# Shaping a helical minibinder to an MSP domain

The target, an MSP domain-containing protein from tetrapods, posed a problem of mixed chemistry. Its site combined greasy helical surface with strands and loops bearing charges of both signs. A binder had to cover the nonpolar parts while finding partners for any polar groups it shut away from water.

Target sequence: MAKVEQVQSLEPQHELKFKGPFTDVVTTNLKLGNPSDQNVCFKVKTTAPHRYCVRPNSGIINVGTSINVSVMLQSFDYDPNEKSKHKFMVQSMFAPTVTSDMEALWKEAKPDDLMDSMNLPSYCHNSDIFLSILTTLGILST

Starting binder, 82 residues: MLELLKEFVEELRAAKSEEAAVDAFEEFYDLMMKEGVDENDILYVISQIYEKVKGKNPLINRAYRIFLRKIFEEAIEEEENQ

A script chose the swaps, applying each round to the best design so far, called the parent. All structures and outcomes were model predictions, and experiments might show otherwise.

## Round 1: L2E/V37F/V45A

Versus the starting design, L2E/V37F/V45A was predicted to bind better. In the binder, L2 on helix 1 had grazed target I133, while V37 in a loop and V45 on helix 3 had rested against target F130. None of the replacements made steady contact, but binder N40 gained hydrogen bonds to target K87 and the H86 backbone, and binder L43 reached K87. The benefit may therefore have come indirectly, from a reseating of helix 3. All three swaps were carried forward.

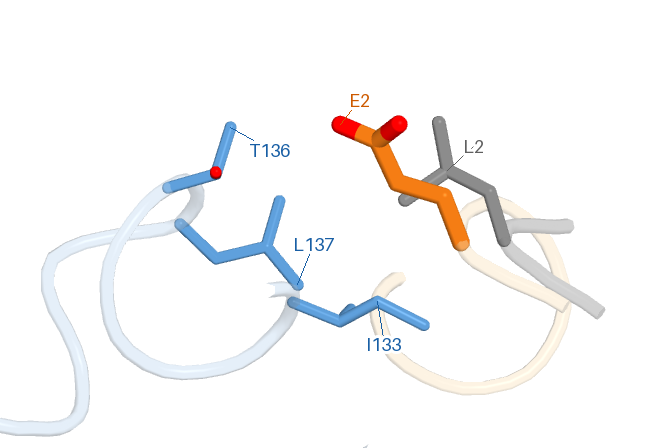
L2E beside target I133, T136 and L137, with the old side chain gray, the new one orange and target residues blue. Only one of the repeated predictions is pictured each time, with dashes for its possible hydrogen bonds; the discussion ignores those that don't recur across predictions.

## Round 2: Y44N

Modelling Y44N suggested much poorer binding. On helix 3, the tyrosine had lain against target H14 and E15, whereas asparagine only brushed H14 and L120. The contacts gained in round 1 also disappeared, so the broad ring probably helped position the helix.

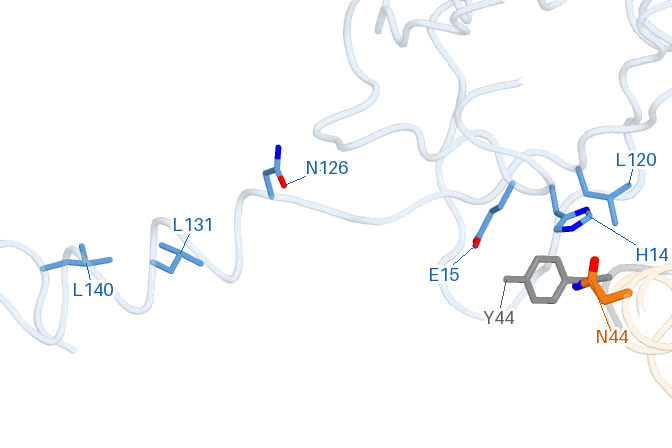
Y44N with target H14, E15 and L120.

## Round 3: E51R/I71V/I76N

Variant E51R/I71V/I76N behaved in the model as a badly compromised binder. In the parent, E51 on helix 3 hydrogen-bonded to target H14, while on helix 4, I71 touched target K87 and M118, and I76 touched T47. The variant could not be placed reliably, leaving the charge reversal and the loss of nonpolar bulk as equal suspects.

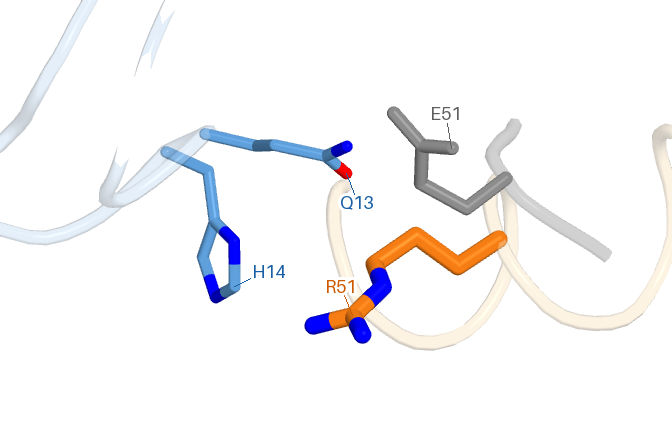
E51R near target Q13 and H14.

## Round 4: E2L/R69Q/F72W

Per the model, binding after E2L/R69Q/F72W moved sharply downward. The restored leucine reached target L137, and on helix 4 tryptophan kept the neighbors of F72: target K45, T46, T47, K87, F88, M89 and M118. Glutamine at 69 reduced a salt bridge with target D116 to a hydrogen bond. Losing that charge pair was a plausible cause, though the larger ring may also have fitted poorly.

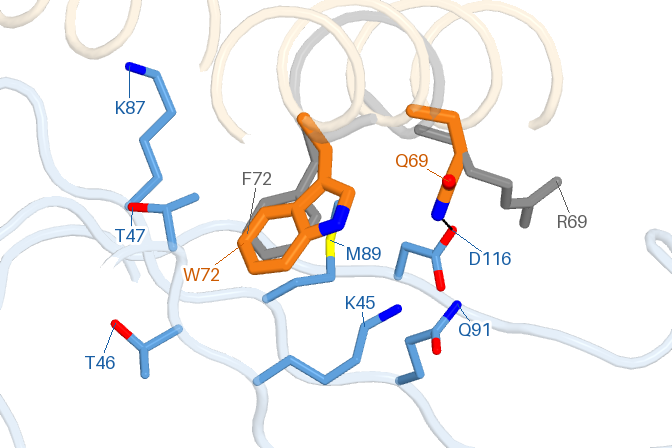
F72W and R69Q among target K45, T47, K87, M89 and D116.

## Round 5: L5I/S47Y/F72E

Versus the parent, L5I/S47Y/F72E was predicted to bind far worse, and no dependable pose emerged. Binder L5 had lacked steady contact, but S47 on helix 3 sat against target H14, where tyrosine might crowd. Glutamate at 72 would also have put a charge into the pocket lined by target F88, M89 and M118. Either change could have been costly.

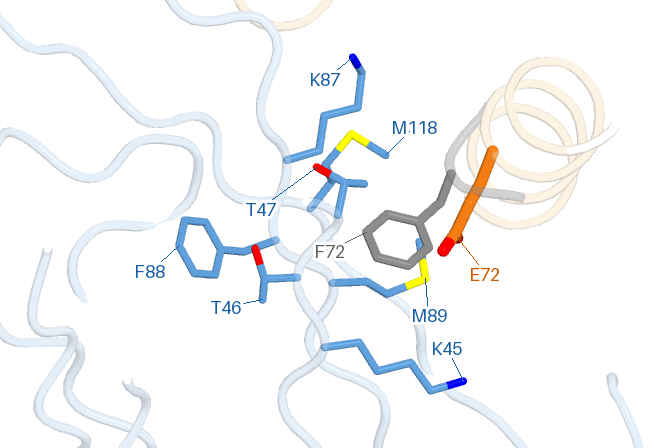
F72E laid onto the earlier design's pose, with target K87, F88, M89 and M118.

## Round 6: E2Q/E39L/R69H/A75T

Modelling E2Q/E39L/R69H/A75T suggested much weaker binding, with the binder's placement uncertain. Binder E2 had no steady partner, and A75 on helix 4 lay against target K87. The other swaps replaced two salt-bridging residues, E39 on helix 3 (paired with target K87) and R69 (paired with target D116), which may explain the drop.

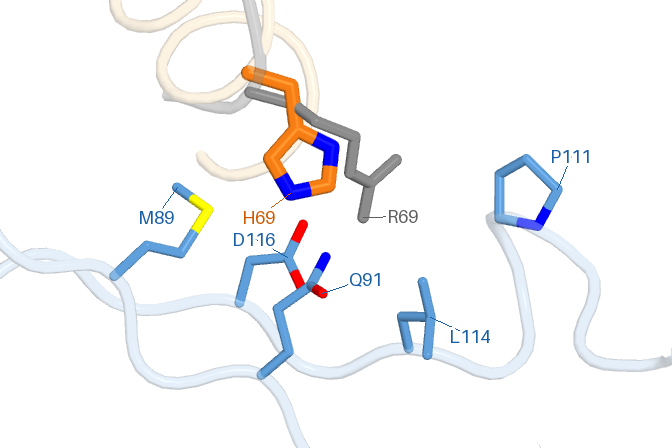
R69H laid onto the earlier design's pose, near target M89, P111 and D116.

## Round 7: R69K

Variant R69K behaved as a severely compromised binder in the prediction. Lysine kept the positive charge but lost the salt bridge, only skimming target D116 and M89. The round 1 contacts of binder N40 and L43 went too. Charge alone seemed insufficient: arginine reaches farther, and its flat guanidinium group can offer a carboxylate two hydrogen bonds.

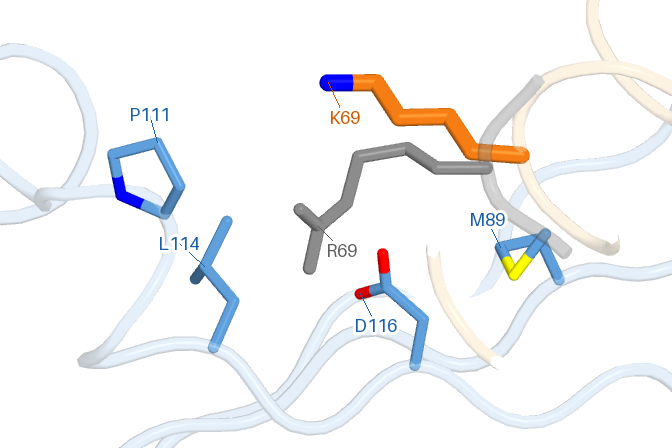
R69K with target M89, P111, L114 and D116.

## Round 8: N40S

Computed binding after N40S moved steeply downward. Near the start of helix 3, asparagine had hydrogen-bonded to target K87 and the backbones of S84 and H86, while touching L120. Serine barely reached S84 and L120, and binder L43 and Y44 also lost contacts. An amide both donates and accepts hydrogen bonds through separate atoms, and the shorter hydroxyl apparently could not span the same partners.

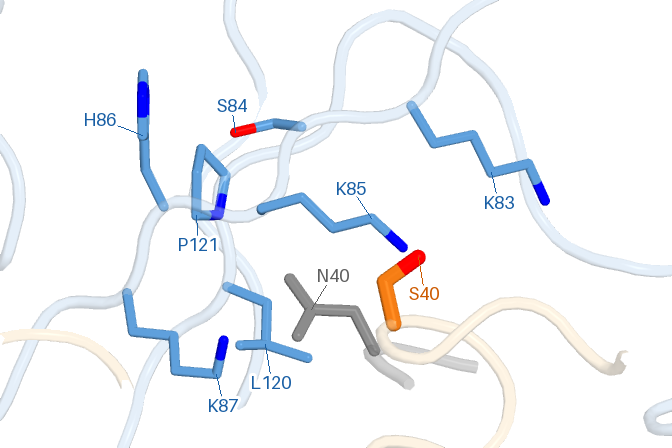
N40S beside target S84, H86, K87 and L120.

## Round 9: D41H

Versus the parent, D41H was predicted to bind better. This helix 3 aspartate had formed a salt bridge with target K83. Histidine gave that up but stayed against K83 and added a hydrogen bond to target D128. A ring able to donate a hydrogen bond probably suited a spot flanked by both charges better than an acid did. The swap was carried forward.

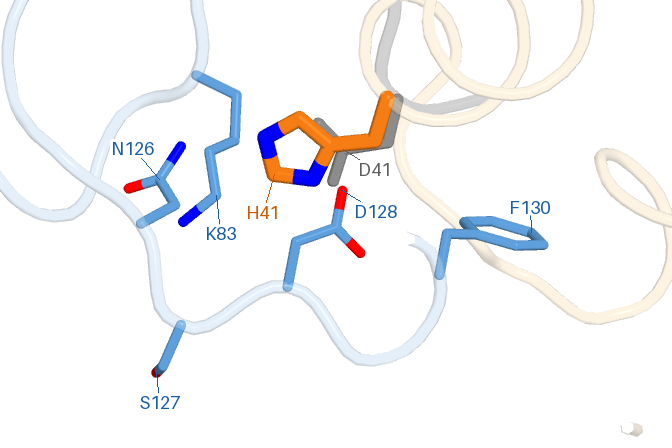
D41H with target K83, D128 and F130.

## Round 10: K16Q

Modelling K16Q suggested essentially unchanged binding. Neither side chain at this binder loop position touched the target steadily, and a new contact between binder L5 and target L134 brought no evident benefit. The parent kept K16.

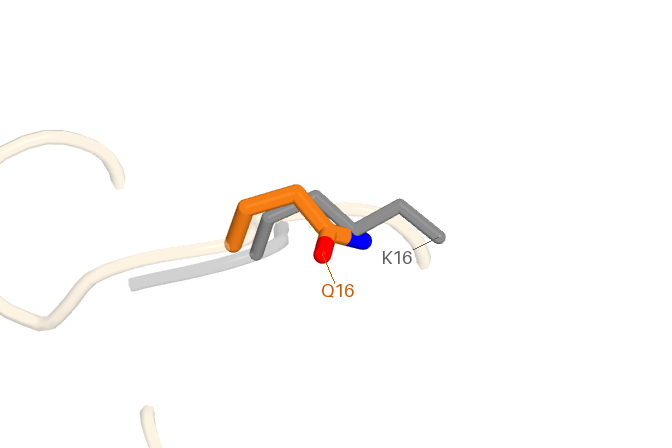
K16Q, with no target residue close enough to be drawn.

## Round 11: F37Y/E39R/Y64F/Q82R

Variant F37Y/E39R/Y64F/Q82R was modelled as a far poorer binder. Binder F37 by now rested on target I129 and F130, a contact tyrosine lost. Arginine at 39 forfeited the bridge to target K87, and the terminal R82 came close to target K85, which is also positive. Position 64 lost only a faint touch on target H14. Adding positive charge beside lysines probably hurt, though no swap was isolated.

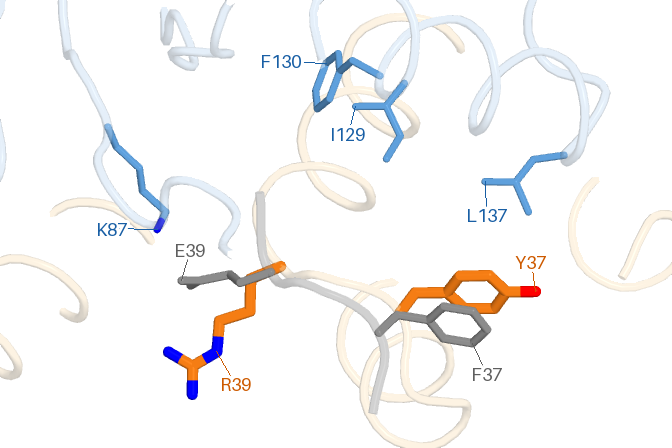
F37Y and E39R near target K87, I129 and F130.

## Round 12: E2M/D38E/R69Y

Per the model, binding after E2M/D38E/R69Y fell a long way. Methionine lost a contact that E2 now made with target L137, while binder loop position 38 stayed against target K83. Tyrosine at 69 lost both the D116 salt bridge and contact with target P111, echoing the cost of removing arginine in round 7.

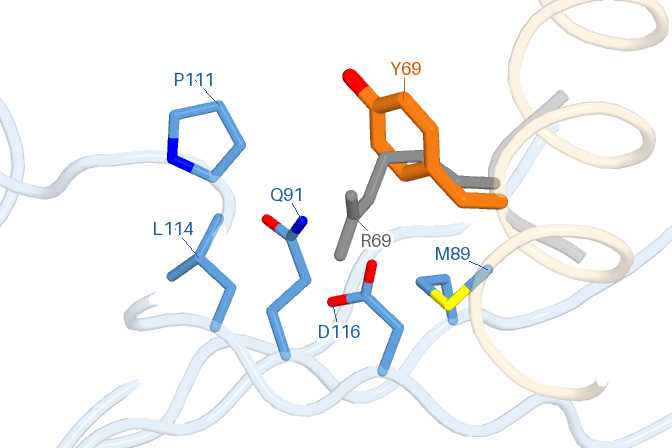
R69Y with target M89, P111 and D116.

## Round 13: N40D/K52H/R65K

Versus the parent, N40D/K52H/R65K was expected to bind far worse. Position 52 on helix 3 still touched target I139, and position 65 on helix 4 shifted from target M115 to D116. Aspartate at 40 touched L120 but made none of asparagine's hydrogen bonds. Its inability to donate to backbone carbonyls offered a likely, if unproven, explanation.

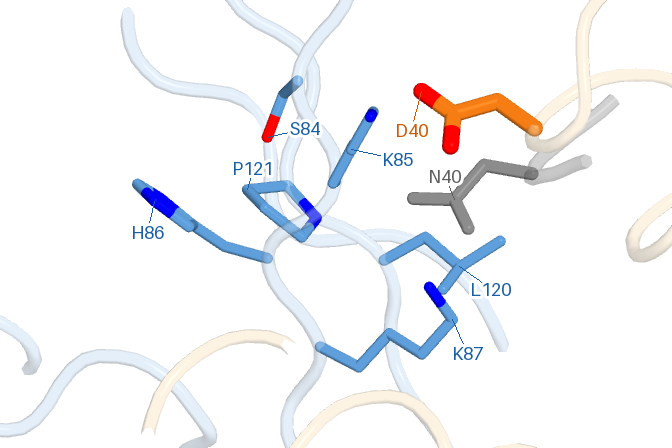
N40D beside target S84, H86, K87 and L120.

## Round 14: L43Q/F72Q/A75W

Modelling L43Q/F72Q/A75W suggested much poorer binding and yielded no trustworthy arrangement. All three original residues had touched target K87, with L43 also meeting L120 and F72 filling its pocket. Lysine's long hydrocarbon stem is a useful nonpolar surface, and surrounding it with two amides and a bulky indole may have spoiled the fit.

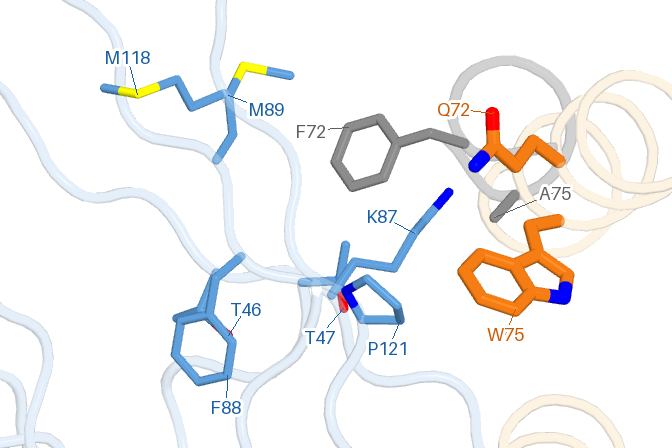
F72Q and A75W among target T47, K87, M89 and M118.

## Round 15: Q48K

Variant Q48K behaved computationally as a heavily compromised binder. On helix 3, glutamine had lain against target L134 and L140, and lysine retained only L140. Binder N40 also lost its bonds to H86 and K87, and H41 left K83. A charge beside those leucines may have pushed the helix out of position.

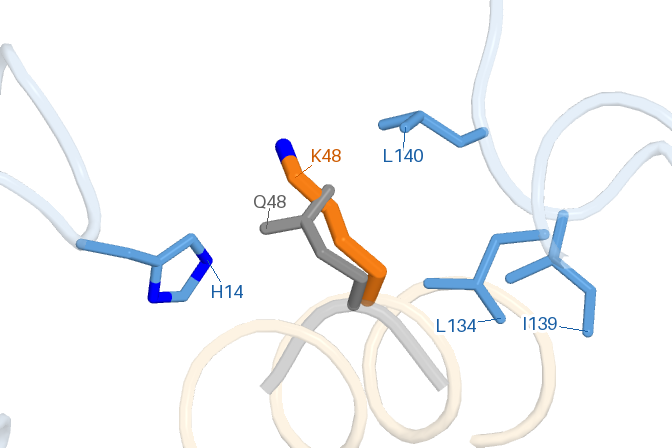
Q48K with target H14, L134, I139 and L140.

## Round 16: D38V/H41D/Y64E/E79S

Predicted binding after D38V/H41D/Y64E/E79S moved downward. Valine at 38 still met target K83, while positions 64 and 79 on helix 4 had only marginal contacts to lose. Returning to aspartate at 41 removed the hydrogen bond to target D128, consistent with round 9, although the other swaps could have contributed.

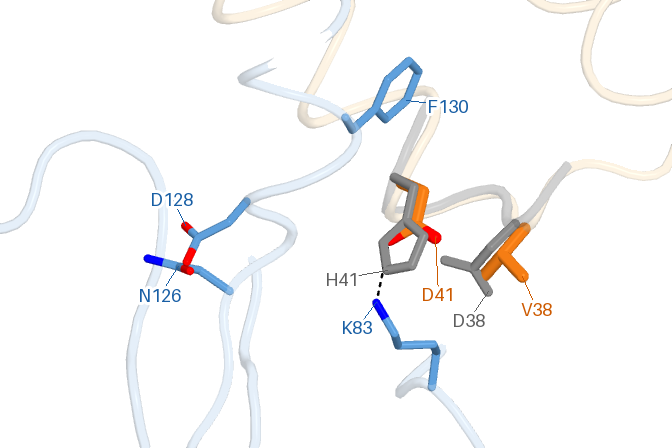
H41D and D38V near target K83, D128 and F130.

## Round 17: K6E/D38R/S47K

Versus the parent, K6E/D38R/S47K was predicted to bind far worse, and its position could not be settled. Binder K6 on helix 1 had only grazed target L137. Arginine at 38 would have faced the like charge of target K83, and lysine at 47 might have crowded target H14, but both explanations remained conjecture.

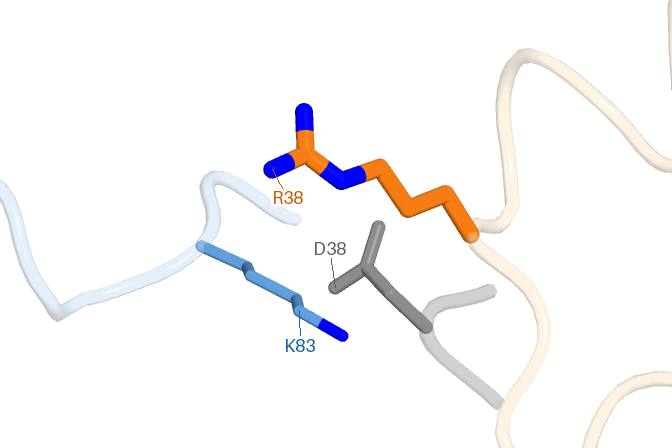
D38R beside target K83.

## Round 18: L5V/S47G/E51D/K54R

Modelling L5V/S47G/E51D/K54R suggested better binding. On helix 1, valine touched target L137 and I139, where leucine had touched I133 and L137. Glycine at 47 made a backbone hydrogen bond to target H14, aspartate at 51 kept its own bond to H14, and position 54 stayed out of contact. Binder M1 also gained L137, and F37 gained I133 and T136. Smaller side chains may have allowed a closer approach, though none could be credited alone. All four swaps were kept.

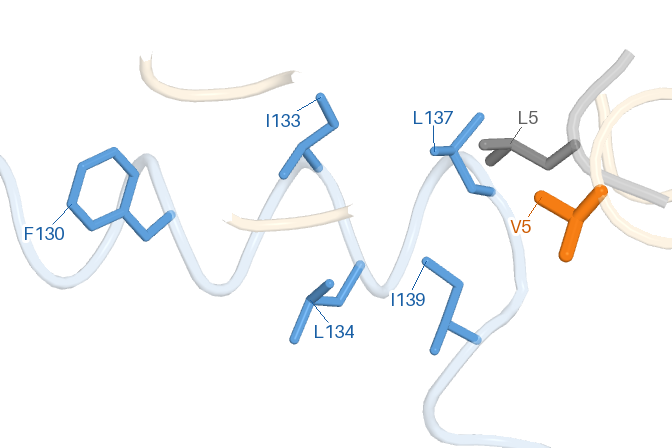
L5V among target I133, L134, L137 and I139.

## What this target asked of a binder

The best design combined the swaps from rounds 1, 9 and 18. It was predicted to bind far better than the start, with a confidently modelled interface.

Final binder: MEELVKEFVEELRAAKSEEAAVDAFEEFYDLMMKEGFDENHILYAIGQIYDKVRGKNPLINRAYRIFLRKIFEEAIEEEENQ

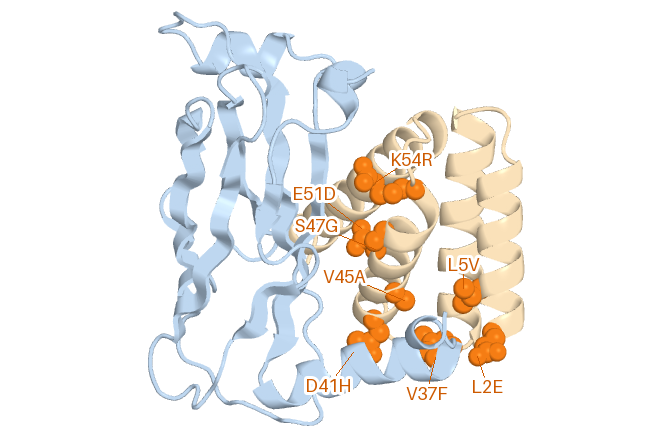
The final complex, with the target pale blue, the binder pale orange and side chains that differ from the start as orange spheres.

The single swaps gave the firmest guidance. The predictions favored the binder's N40 amide against target S84, H86 and K87, its Y44 ring against H14 and E15, neutral Q48 beside L134, and R69 paired with D116. They also preferred histidine to aspartate at 41, although in the final model that ring lay against target K83, I129, F130 and I133 without the D128 bond.

More tentatively, the grouped swaps favored phenylalanine at binder position 72 in the pocket by target F88, M89 and M118, and acidic E39 with nonpolar L43, I71 and A75 around target K87. They also pointed to small G47 and acidic D51 beside target H14, and to nonpolar V5 and F37 along the target surface from I133 to I139.

The predictions argued against positive charges facing the target's lysines, polar replacements for F72, bulk at 47, and even conservative-looking substitutes for N40 or R69.